The target was a bacterial chemotaxis protein. Its binding site was a mostly helical surface with short stretches of loop, and the binder was an antibody Fv.

Target sequence: MVTVDTAWTQQALDSLRVVRRKLYAIPESELGAMSLDDQVKYGDSLHQTGLAILKLEAAKLKGVNDQFKEKEEGLKDAAVRLESDASALADAVKIIRVISDGIKLVTNIVTLLR

Starting binder: VH: QVQLVQSGAEVKKPGASVKVSCKASGYTFLTYFIHWVRQAPGQGLEYMGWIFPDLGRTNYAQKFQGRVTMTRDTSISTVYMEVRRLRSDDTAVYYCATLTSSGAVWGQGTLVTVSS VL: DIVMTQSPSSLSASVGDRVTITCRASQNSKIILHWYQHEPGKAPKLLIYAASNLKGGVTSRFSGSGSGTDFTLTISTLQPEDFATYYCLQHGRRPLTFGGGTKVDIK

The predicted pose of the binder on its target:
């Protein structure tokens, strides 16, 4: 187990927390108006974002394996890009779809964490 | 496997309330919307609304606004659907259902009979 | 509200028959259509999602087609376990609405 890069991990956490806040900010009326498929994307994205936050918080305390360490900058870049892309949008469905697509890269890296 | 298990059948008088439970297992309870649908005898399926268990956010079809309340207890992975001021035309089988990334799952149904 | 007009409301058929059920949406508004099989006393079972996609584990006797406002469920060779009521469901527009159902009975 090795120590995380503190700056990259904090940047990733900060960005993922913004993404989670944007998902929670979508009003009930807009959630009710979207398709069932977009509701599934909403739930999956919120779950994966929350799980990534929890796993990164734990990694700050416990350390990480070498496979994760090799991808740590890539994770930070993916999280920051996701925040930027989601923050550029105002439409609830577009926000959900962008996050649903972009969270996949974050999820793939975070699965290396325990 | 994803599973929704509902509470048993109920017989009620007009004007009473009924609360049907739906217990989820085999998936992350908070992740997916749970929808409620009913079917009166000899009728088609009728959509009632949804609950998103994470924050307990709800949305009700217009017909049910004001008479239906959906809640959840996250500690036991259970949602509840309550119909107040029951009428005879509320006699129906009530289903909970969820759509996940791996498909749709329905509860087994709960018969609510409203009779004098 | 999108009204889903399902036809026929019932039909009688024999084992081995080809059965065709249709749904028509009242508006062409990004309809996303699913087909369900329902036996009384059991949960509805998803057969076809997004008009033409067979759900995993469902027999290939079932197929779906259509787009826009007109959608079709086909059972190529009816089996004893297929005698049930079939519903279409649209969810591209709120509120979600079902067709009136098609009861498939033994001739």
């Amino acid at each position: 187990m090795v120590t995380v890069d503190t700056a990259w991990t904090q940047q990733a956490l900060d960005s993922l927390r913004v993404v989670r806040r944007k998902l929670y900010a979508i009003p009930e009326s807009e959630l009710g108006a979207m398709s069932l498929d977009d509701q599934v994307k909403y739930g999956d994205s919120l779950h994966q974002t929350g799980l990534a936050i929890l796993k990164l918080e734990a990694a700050k305390l416990k350390g990480v394996n070498d496979q994760f360490k090799e991808k740590e900058e890539g994770l930070k870049d993916a999280a920051v890009r996701l925040e930027s892309d989601a923050s550029a949008l105002a439409d609830a469905v577009k926000i959900i779809r962008v996050i649903s697509d972009g969270i996949k890269l974050v999820t793939n890296i975070v699965t290396l964490l325990r | 496997q994803v599973q929704l298990v509902q509470s048993g059948a109920e017989v009620k008088k007009p004007g009473a309330s009924v609360k049907v439970s739906c217990k989820a297992s085999g998936y992350t309870f908070l992740t997916y919307f749970i929808h409620w649908v009913r079917q009166a005898p000899g009728q088609g399926l009728e959509y009632m609304g949804w609950i998103f268990p994470d924050l307990g956010r709800t949305n009700y079809a217009q017909k049910f606004q004001g008479r239906v309340t959906m809640t959840r207890d996250t500690s036991i992975s259970t949602v509840y659907m309550e119909v107040r001021r029951l009428r005879s035309d509320d006699t129906a089988v009530y289903y909970c259902a969820t759509l996940t990334s791996s498909g749709a799952v329905w509860g087994q149904g709960t018969l609510v009979t409203v009779s004098s | 509200d999108i009204v889903m007009t399902q036809s026929p409301s019932s039909l009688s058929a024999s084992v081995g028959d080809r059965v065709t059920i249709t749904c028509r949406a009242s508006q062409n508004s990004k309809i996303i259509l699913h087909w369900y099989q329902h036996e009384p006393g059991k949960a509805p079972k998803l057969l076809i999602y997004a008009a033409s996609n067979l759900k995993g584990g469902v027999t290939s006797r079932f197929s779906g087609s259509g787009s826009g406002t007109d959608f079709t469920l086909t059972i190529s060779t009816l089996q004893p376990e297929d005698f049930a009521t079939y519903y279409c469901l649209q969810h591209g527009r709120r509120p979600l609405t079902f067709g009136g159902g098609t009861k498939v009975d033994i001739k």

HC and LC mark the binder's heavy and light chains, each numbered sequentially rather than by an antibody convention, and unlabelled residues belong to the target. Initially, the heavy chain reached from Y24 to H47, with HC F33, HC W50 and HC F52 forming an aromatic cluster, while the light chain met G32, S35 and L36.

Each trial mutated the best design so far, called the parent sequence. All structures and binding effects were computed, and only experiments could confirm them.

## Trial 1

The mutations were HC Y32→E/L55→P/R57→Y/T58→I. HC Y32 had touched V40 and hydrogen-bonded to D44, HC L55 had rested on Y24, and HC T58 had grazed E28. HC R57 had bonded to the I26 backbone and formed a salt bridge with E28.

Predicted affinity turned out far lower, and the parent sequence stayed. No reliable pose emerged, but glutamate near acidic D44 and proline's backbone restrictions were plausible liabilities.

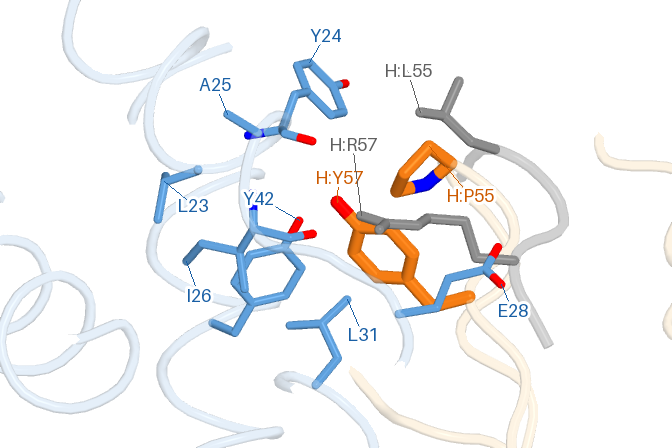
HC R57→Y/L55→P overlaid on the parent pose near Y24, I26 and E28, with old side chains gray, new ones orange and target residues blue. Only one of the repeated predictions is pictured each time, with dashes for its possible hydrogen bonds; the text goes by what most predictions agree on, which may be fewer bonds.

## Trial 2

HC T28→N/R57→K changed a threonine lying against H47 and the arginine engaging I26 and E28.

This variant was a stronger predicted binder and became the parent sequence. HC N28 hydrogen-bonded to H47. HC K57 lost the salt bridge but still touched E28 and bonded to the backbones of both Y24 and I26. Lysine's ammonium group suits exposed backbone carbonyls, though either mutation could have supplied the gain.

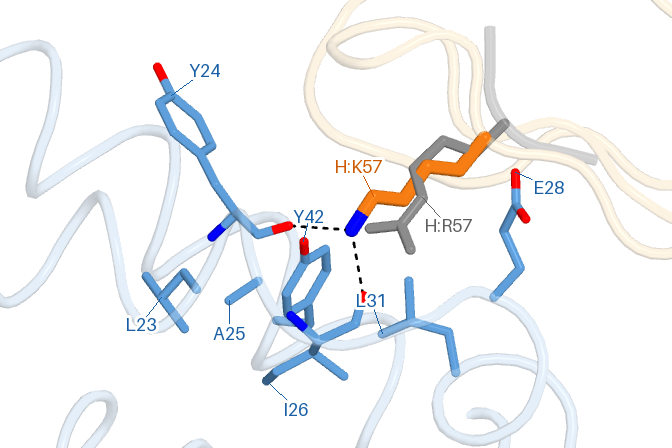
HC R57→K beside Y24, I26 and E28.

## Trial 3

HC Y32→T/LC H91→T replaced the tyrosine contacting V40 and D44 and a histidine resting on L36.

The pair was predicted to roughly preserve affinity and was not kept. HC T32 made no lasting contact, while LC T91 still met L36 and neighboring residues gained packing on H47 and V40. Neither ring appeared essential in this setting.

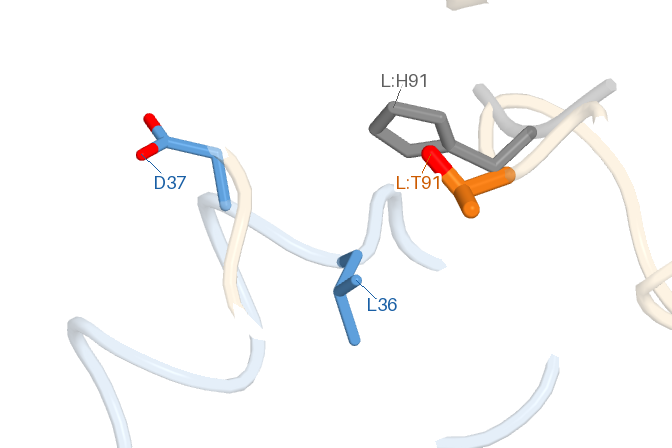
LC H91→T beside L36 and D37.

## Trial 4

In HC N28→S/T31→K, the outgoing asparagine had bonded to H47, and the threonine had lain against G43 and D44.

Adding these mutations was expected to make little difference to binding, so the parent sequence remained. HC K31 formed a salt bridge with D44, but HC Y32 lost its contacts and HC S28 only brushed H47. The gains and losses probably cancelled.

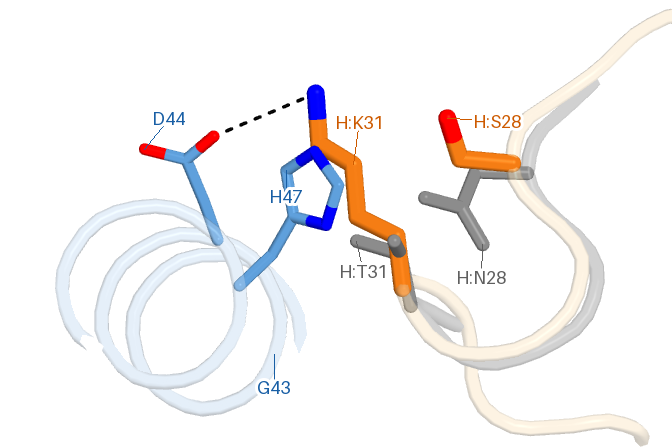
HC N28→S/T31→K near G43, D44 and H47.

## Trial 5

HC T31→N/F33→H altered the threonine on G43 and D44 and a phenylalanine nestled among L31, Q39 and Y42.

These made for a far worse predicted binder and were discarded. The complex could not be modelled confidently. Histidine, smaller and more polar than phenylalanine, may have matched the nonpolar surfaces of L31 and Y42 poorly.

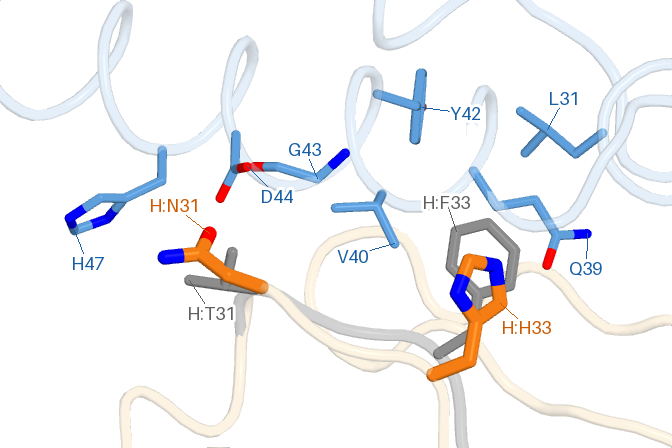
HC T31→N/F33→H overlaid on the parent pose near L31, Q39, Y42 and G43.

## Trial 6

Next came HC W50→V/K57→Y/T100→A/S101→M. The tryptophan had covered E28, L31 and G32, and the lysine had bonded to Y24 and I26. The other two had skimmed V40, with the serine also near D44.

Had these been adopted, the target would have been held much more weakly, by prediction. No dependable pose was available, but losing the broad indole ring and lysine's hydrogen bonds seemed the likeliest costs.

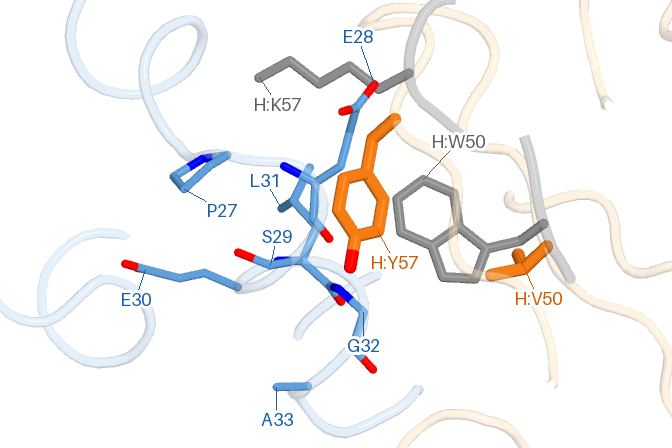
HC W50→V/K57→Y overlaid on the parent pose near E28, L31 and G32.

## Trial 7

HC K57→N/T58→H exchanged that same lysine on Y24 and I26, plus a threonine whose backbone bonded to E28.

Computed affinity came out lower, and the pair was dropped. Both new residues made only glancing contacts, and although HC D54 gained a bond to Y24, HC L55 left L46. Asparagine was probably too short to reach the backbone groups that lysine had held.

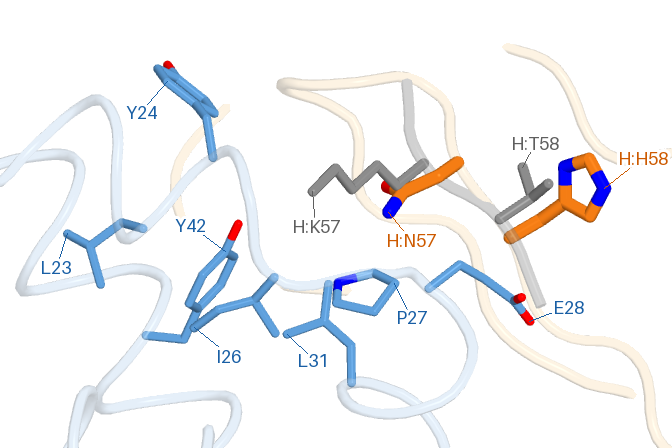
HC K57→N/T58→H near Y24, I26, E28 and L31.

## Trial 8

This trial combined HC F33→R/K57→A/S101→T with LC G92→N. The phenylalanine had contacted L31, Q39 and Y42, and the lysine Y24, I26 and E28. The serine had grazed V40 and D44, and the glycine had no stable partner.

The variant was a much weaker predicted binder and was rejected. Its pose was uncertain, but placing a charge against largely nonpolar surface while removing lysine's bonds could explain the result.

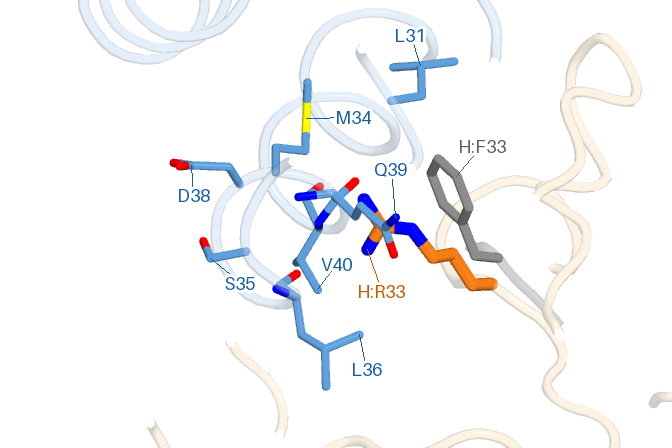
HC F33→R overlaid on the parent pose near L31, L36 and Q39.

## Trial 9

HC T31→S/F33→M came with LC H91→Y/G92→N. The threonine had touched G43 and D44, the phenylalanine L31, Q39 and Y42, the histidine L36, and the glycine nothing consistently.

The set was predicted to reduce affinity sharply and was not retained. No trustworthy pose resulted. Methionine is hydrophobic but lacks a flat ring, so shape may have mattered, although the other mutations could also have hurt.

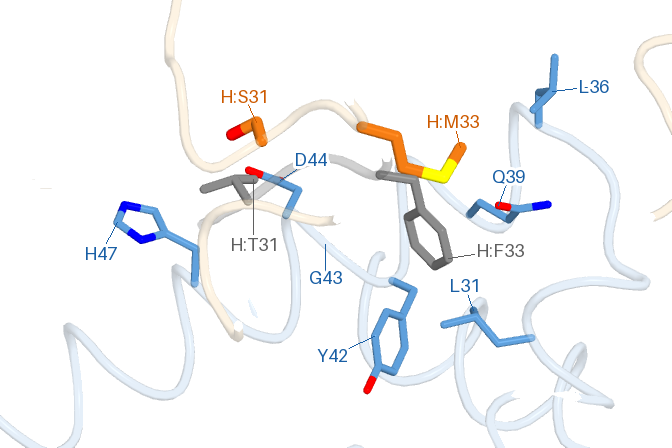
HC T31→S/F33→M near L31, Q39, Y42 and G43.

## Trial 10

LC I32→Y/R94→G replaced an isoleucine that by then had no persistent contact and an arginine that merely brushed G32 and A33.

Adding the pair was expected to tighten binding, and it entered the parent sequence. LC Y32 settled against S35, while LC G94 remained in slight contact. HC S101 gained a bond to D37 and HC T31 reached H47, although HC Y32 left D44. The tyrosine's added surface, the removal of a bulky arginine, or both may have improved the fit.

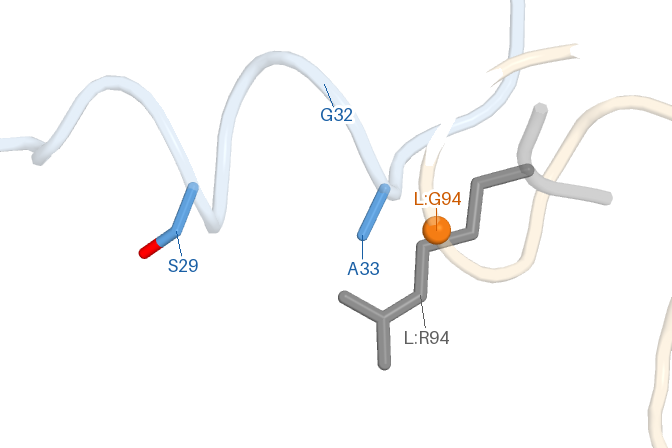
LC R94→G near S29, G32 and A33.

## Trial 11

HC Y32→W/K57→R/L99→D was joined by LC H91→Y. The tyrosine had touched V40, and the lysine Y24, I26 and E28. The leucine and histidine had both met L36, with the histidine also bonding to its backbone and touching S35.

Together they made for a far worse predicted binder, with no credible pose, and were set aside. Aspartate beside hydrophobic L36 was a likely contributor, since burying an unpaired charge is costly.

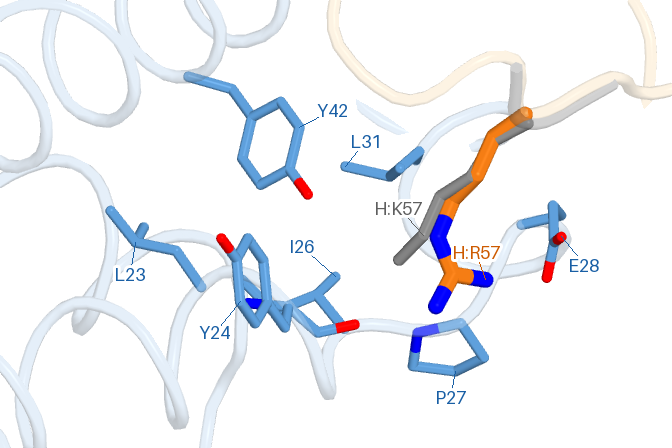
HC K57→R overlaid on the parent pose near Y24, I26 and E28.

## Trial 12

HC S101→R/LC H91→F changed two hydrogen-bonding residues, the serine partnered with D37 and the histidine with the L36 backbone.

With these in place, the target was predicted to be held more weakly, so the parent sequence stood. HC R101 formed a salt bridge with D44 and LC F91 lay against L36, but both earlier hydrogen bonds disappeared. The new charge pair apparently did not compensate.

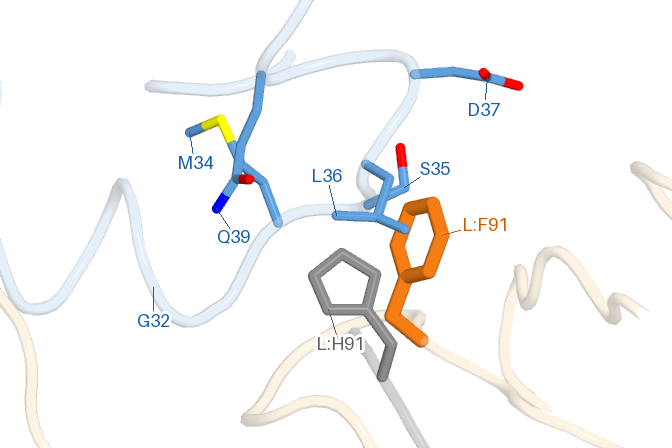
LC H91→F near S35, L36 and D37.

## Trial 13

The mutations were HC F33→H/H35→S/N59→S and LC R93→K. Only the phenylalanine had made firm contacts, with L31, Q39 and Y42. The histidine had grazed L36 and Q39, the asparagine E28, S29 and G32, and the arginine A33.

Modelled affinity turned out far lower, and nothing was carried forward. The pose was unresolved. As in trial 5, losing the phenylalanine was the leading suspect, though it was not tested alone.

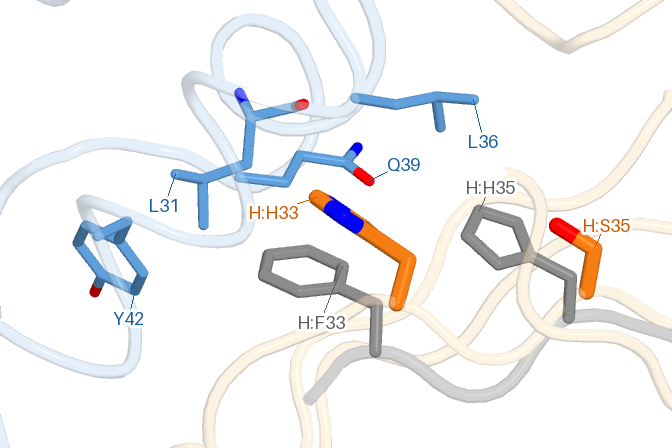
HC F33→H/H35→S overlaid on the parent pose near L31, L36, Q39 and Y42.

## Trial 14

HC T31→I/LC H91→F replaced the threonine on G43 and H47 and the histidine on S35 and L36.

This variant was a much weaker predicted binder than the parent sequence and was dropped. HC I31 kept the threonine's partners, while LC F91 touched L36 without the backbone bond. D37 switched its hydrogen bond from HC S101 to LC Y32. The missing bond to L36 may have contributed, but the contacts did not explain so large a loss.

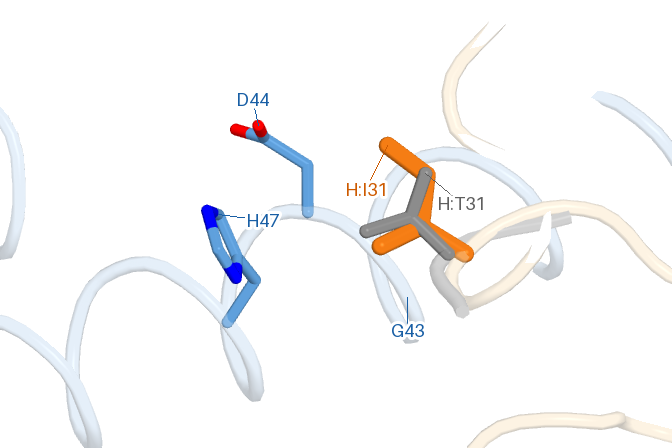
HC T31→I beside G43, D44 and H47.

## Trial 15

In HC K57→R/LC G94→Q, the lysine had bonded to Y24 and I26, and the glycine had lightly touched G32 and A33.

The pair was predicted to reduce affinity and was not kept. Yet HC R57 preserved lysine's contacts, and LC Q94 bonded to the backbones of L31, G32 and M34. Meanwhile, HC F33 lost L31, HC W50 lost E28 and HC T31 lost H47. The extra hydrogen bonds may have come at the expense of packing.

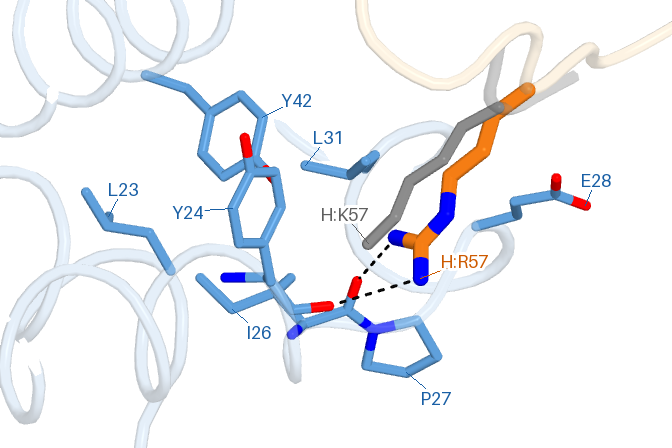
HC K57→R beside Y24, I26 and E28.

## Trial 16

HC N28→T/W50→Q/L99→M was combined with LC R93→L. The tryptophan had covered E28, L31 and G32, and the leucine L36. The asparagine and arginine had only skimmed H47 and A33, respectively.

Adding these was expected to make binding much weaker, and the parent sequence remained. HC Q50 bonded to Q39 but lacked tryptophan's packing, HC M99 reached L36 and V40, and the bond from HC S101 to D37 vanished. A new polar contact probably could not replace a broad aromatic surface.

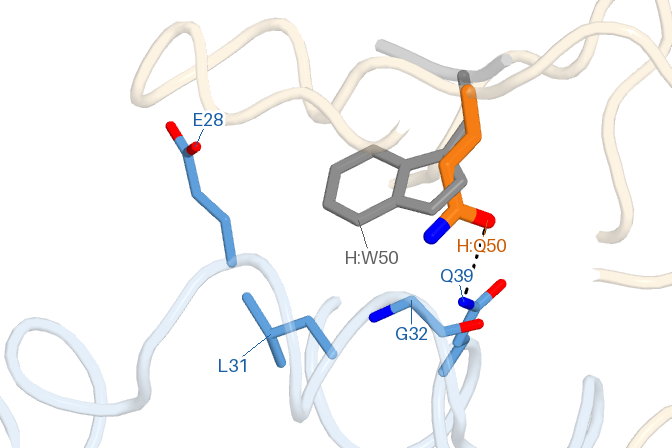
HC W50→Q near E28, L31, G32 and Q39.

## Trial 17

HC T31→I/G103→S came with LC H91→F/G92→Y. The threonine had met G43 and H47, and the histidine S35 and L36. LC G92 had grazed A33 through S35, while HC G103 had no regular contact.

These made for a better predicted binder, which became the parent sequence. LC F91, LC Y92 and LC G94 formed backbone-to-backbone hydrogen bonds with L36, S35 and M34, respectively. HC I31 touched H47, and HC S103 found no steady partner.

Two of these mutations had fared badly in trial 14, so HC G103→S, LC G92→Y or both reversed the outcome. Replacing a flexible glycine may have favored a light-chain loop shape that paired with the target backbone.

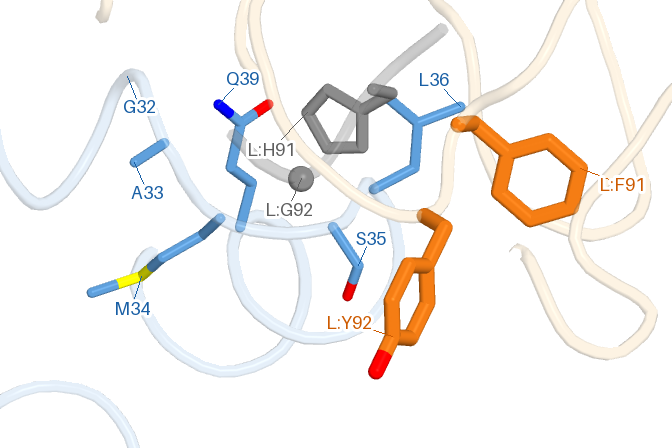
LC H91→F/G92→Y near M34, S35 and L36.

## Trial 18

HC S101→R/LC K55→Q changed the serine bonded to D37 and a lysine without sustained target contact.

With these mutations, the target was predicted to be held about equally tightly, and they were not adopted. HC R101 formed a salt bridge with D37, while LC Q55 remained unengaged. One polar contact seemingly substituted for another.

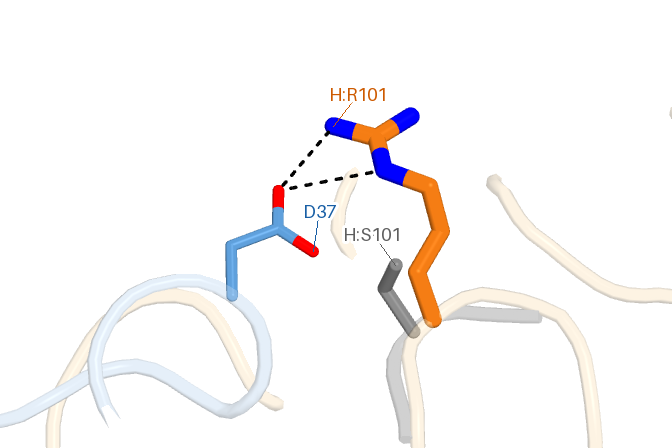
HC S101→R beside D37.

## The resulting design

The best design came from trial 17 and included the mutations from trials 2 and 10. Its predicted binding was far better than that of the starting antibody.

Final binder: VH: QVQLVQSGAEVKKPGASVKVSCKASGYNFLIYFIHWVRQAPGQGLEYMGWIFPDLGKTNYAQKFQGRVTMTRDTSISTVYMEVRRLRSDDTAVYYCATLTSSSAVWGQGTLVTVSS VL: DIVMTQSPSSLSASVGDRVTITCRASQNSKIYLHWYQHEPGKAPKLLIYAASNLKGGVTSRFSGSGSGTDFTLTISTLQPEDFATYYCLQFYRGPLTFGGGTKVDIK

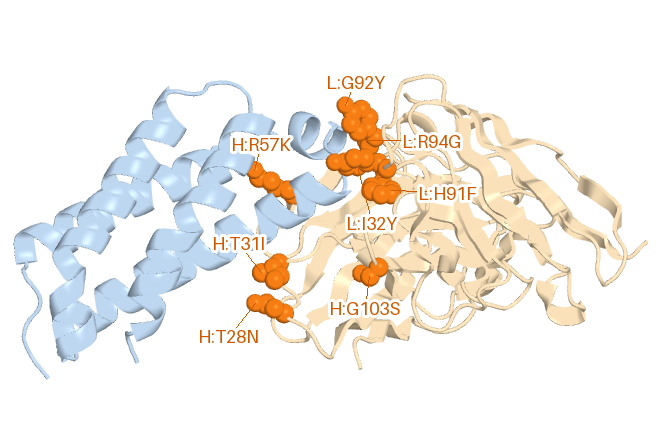
The whole final complex, with the target pale blue, the binder pale orange and side chains that differ from the start as orange spheres.

The predictions favored an aromatic center, with HC F33 on Q39 and Y42, HC W50 on L31 and G32, and the never-mutated HC F52 on Y42, G43 and L46. Every variant replacing HC F33 or HC W50 fared far worse, although each carried other mutations. Hydrophobic side chains flanked this center: HC L55 met Y24 and L46, while HC L99, LC F91 and LC L96 surrounded L36.

The favored polar contacts went largely to the target's backbone, from HC K57 to Y24 and I26, and from the LC F91, LC Y92 and LC G94 main chain to A33 through L36. LC F91 and HC I31 were favored only alongside LC Y92 and HC S103. Near D37, either serine or arginine appeared acceptable at HC position 101.

The predictions argued against shrinking the central aromatics, putting charges against L31 or L36, or replacing HC K57. Variants adding salt bridges to D37 or D44 brought no net gain, so the better-supported approach was to preserve nonpolar packing and pair with the target's exposed backbone.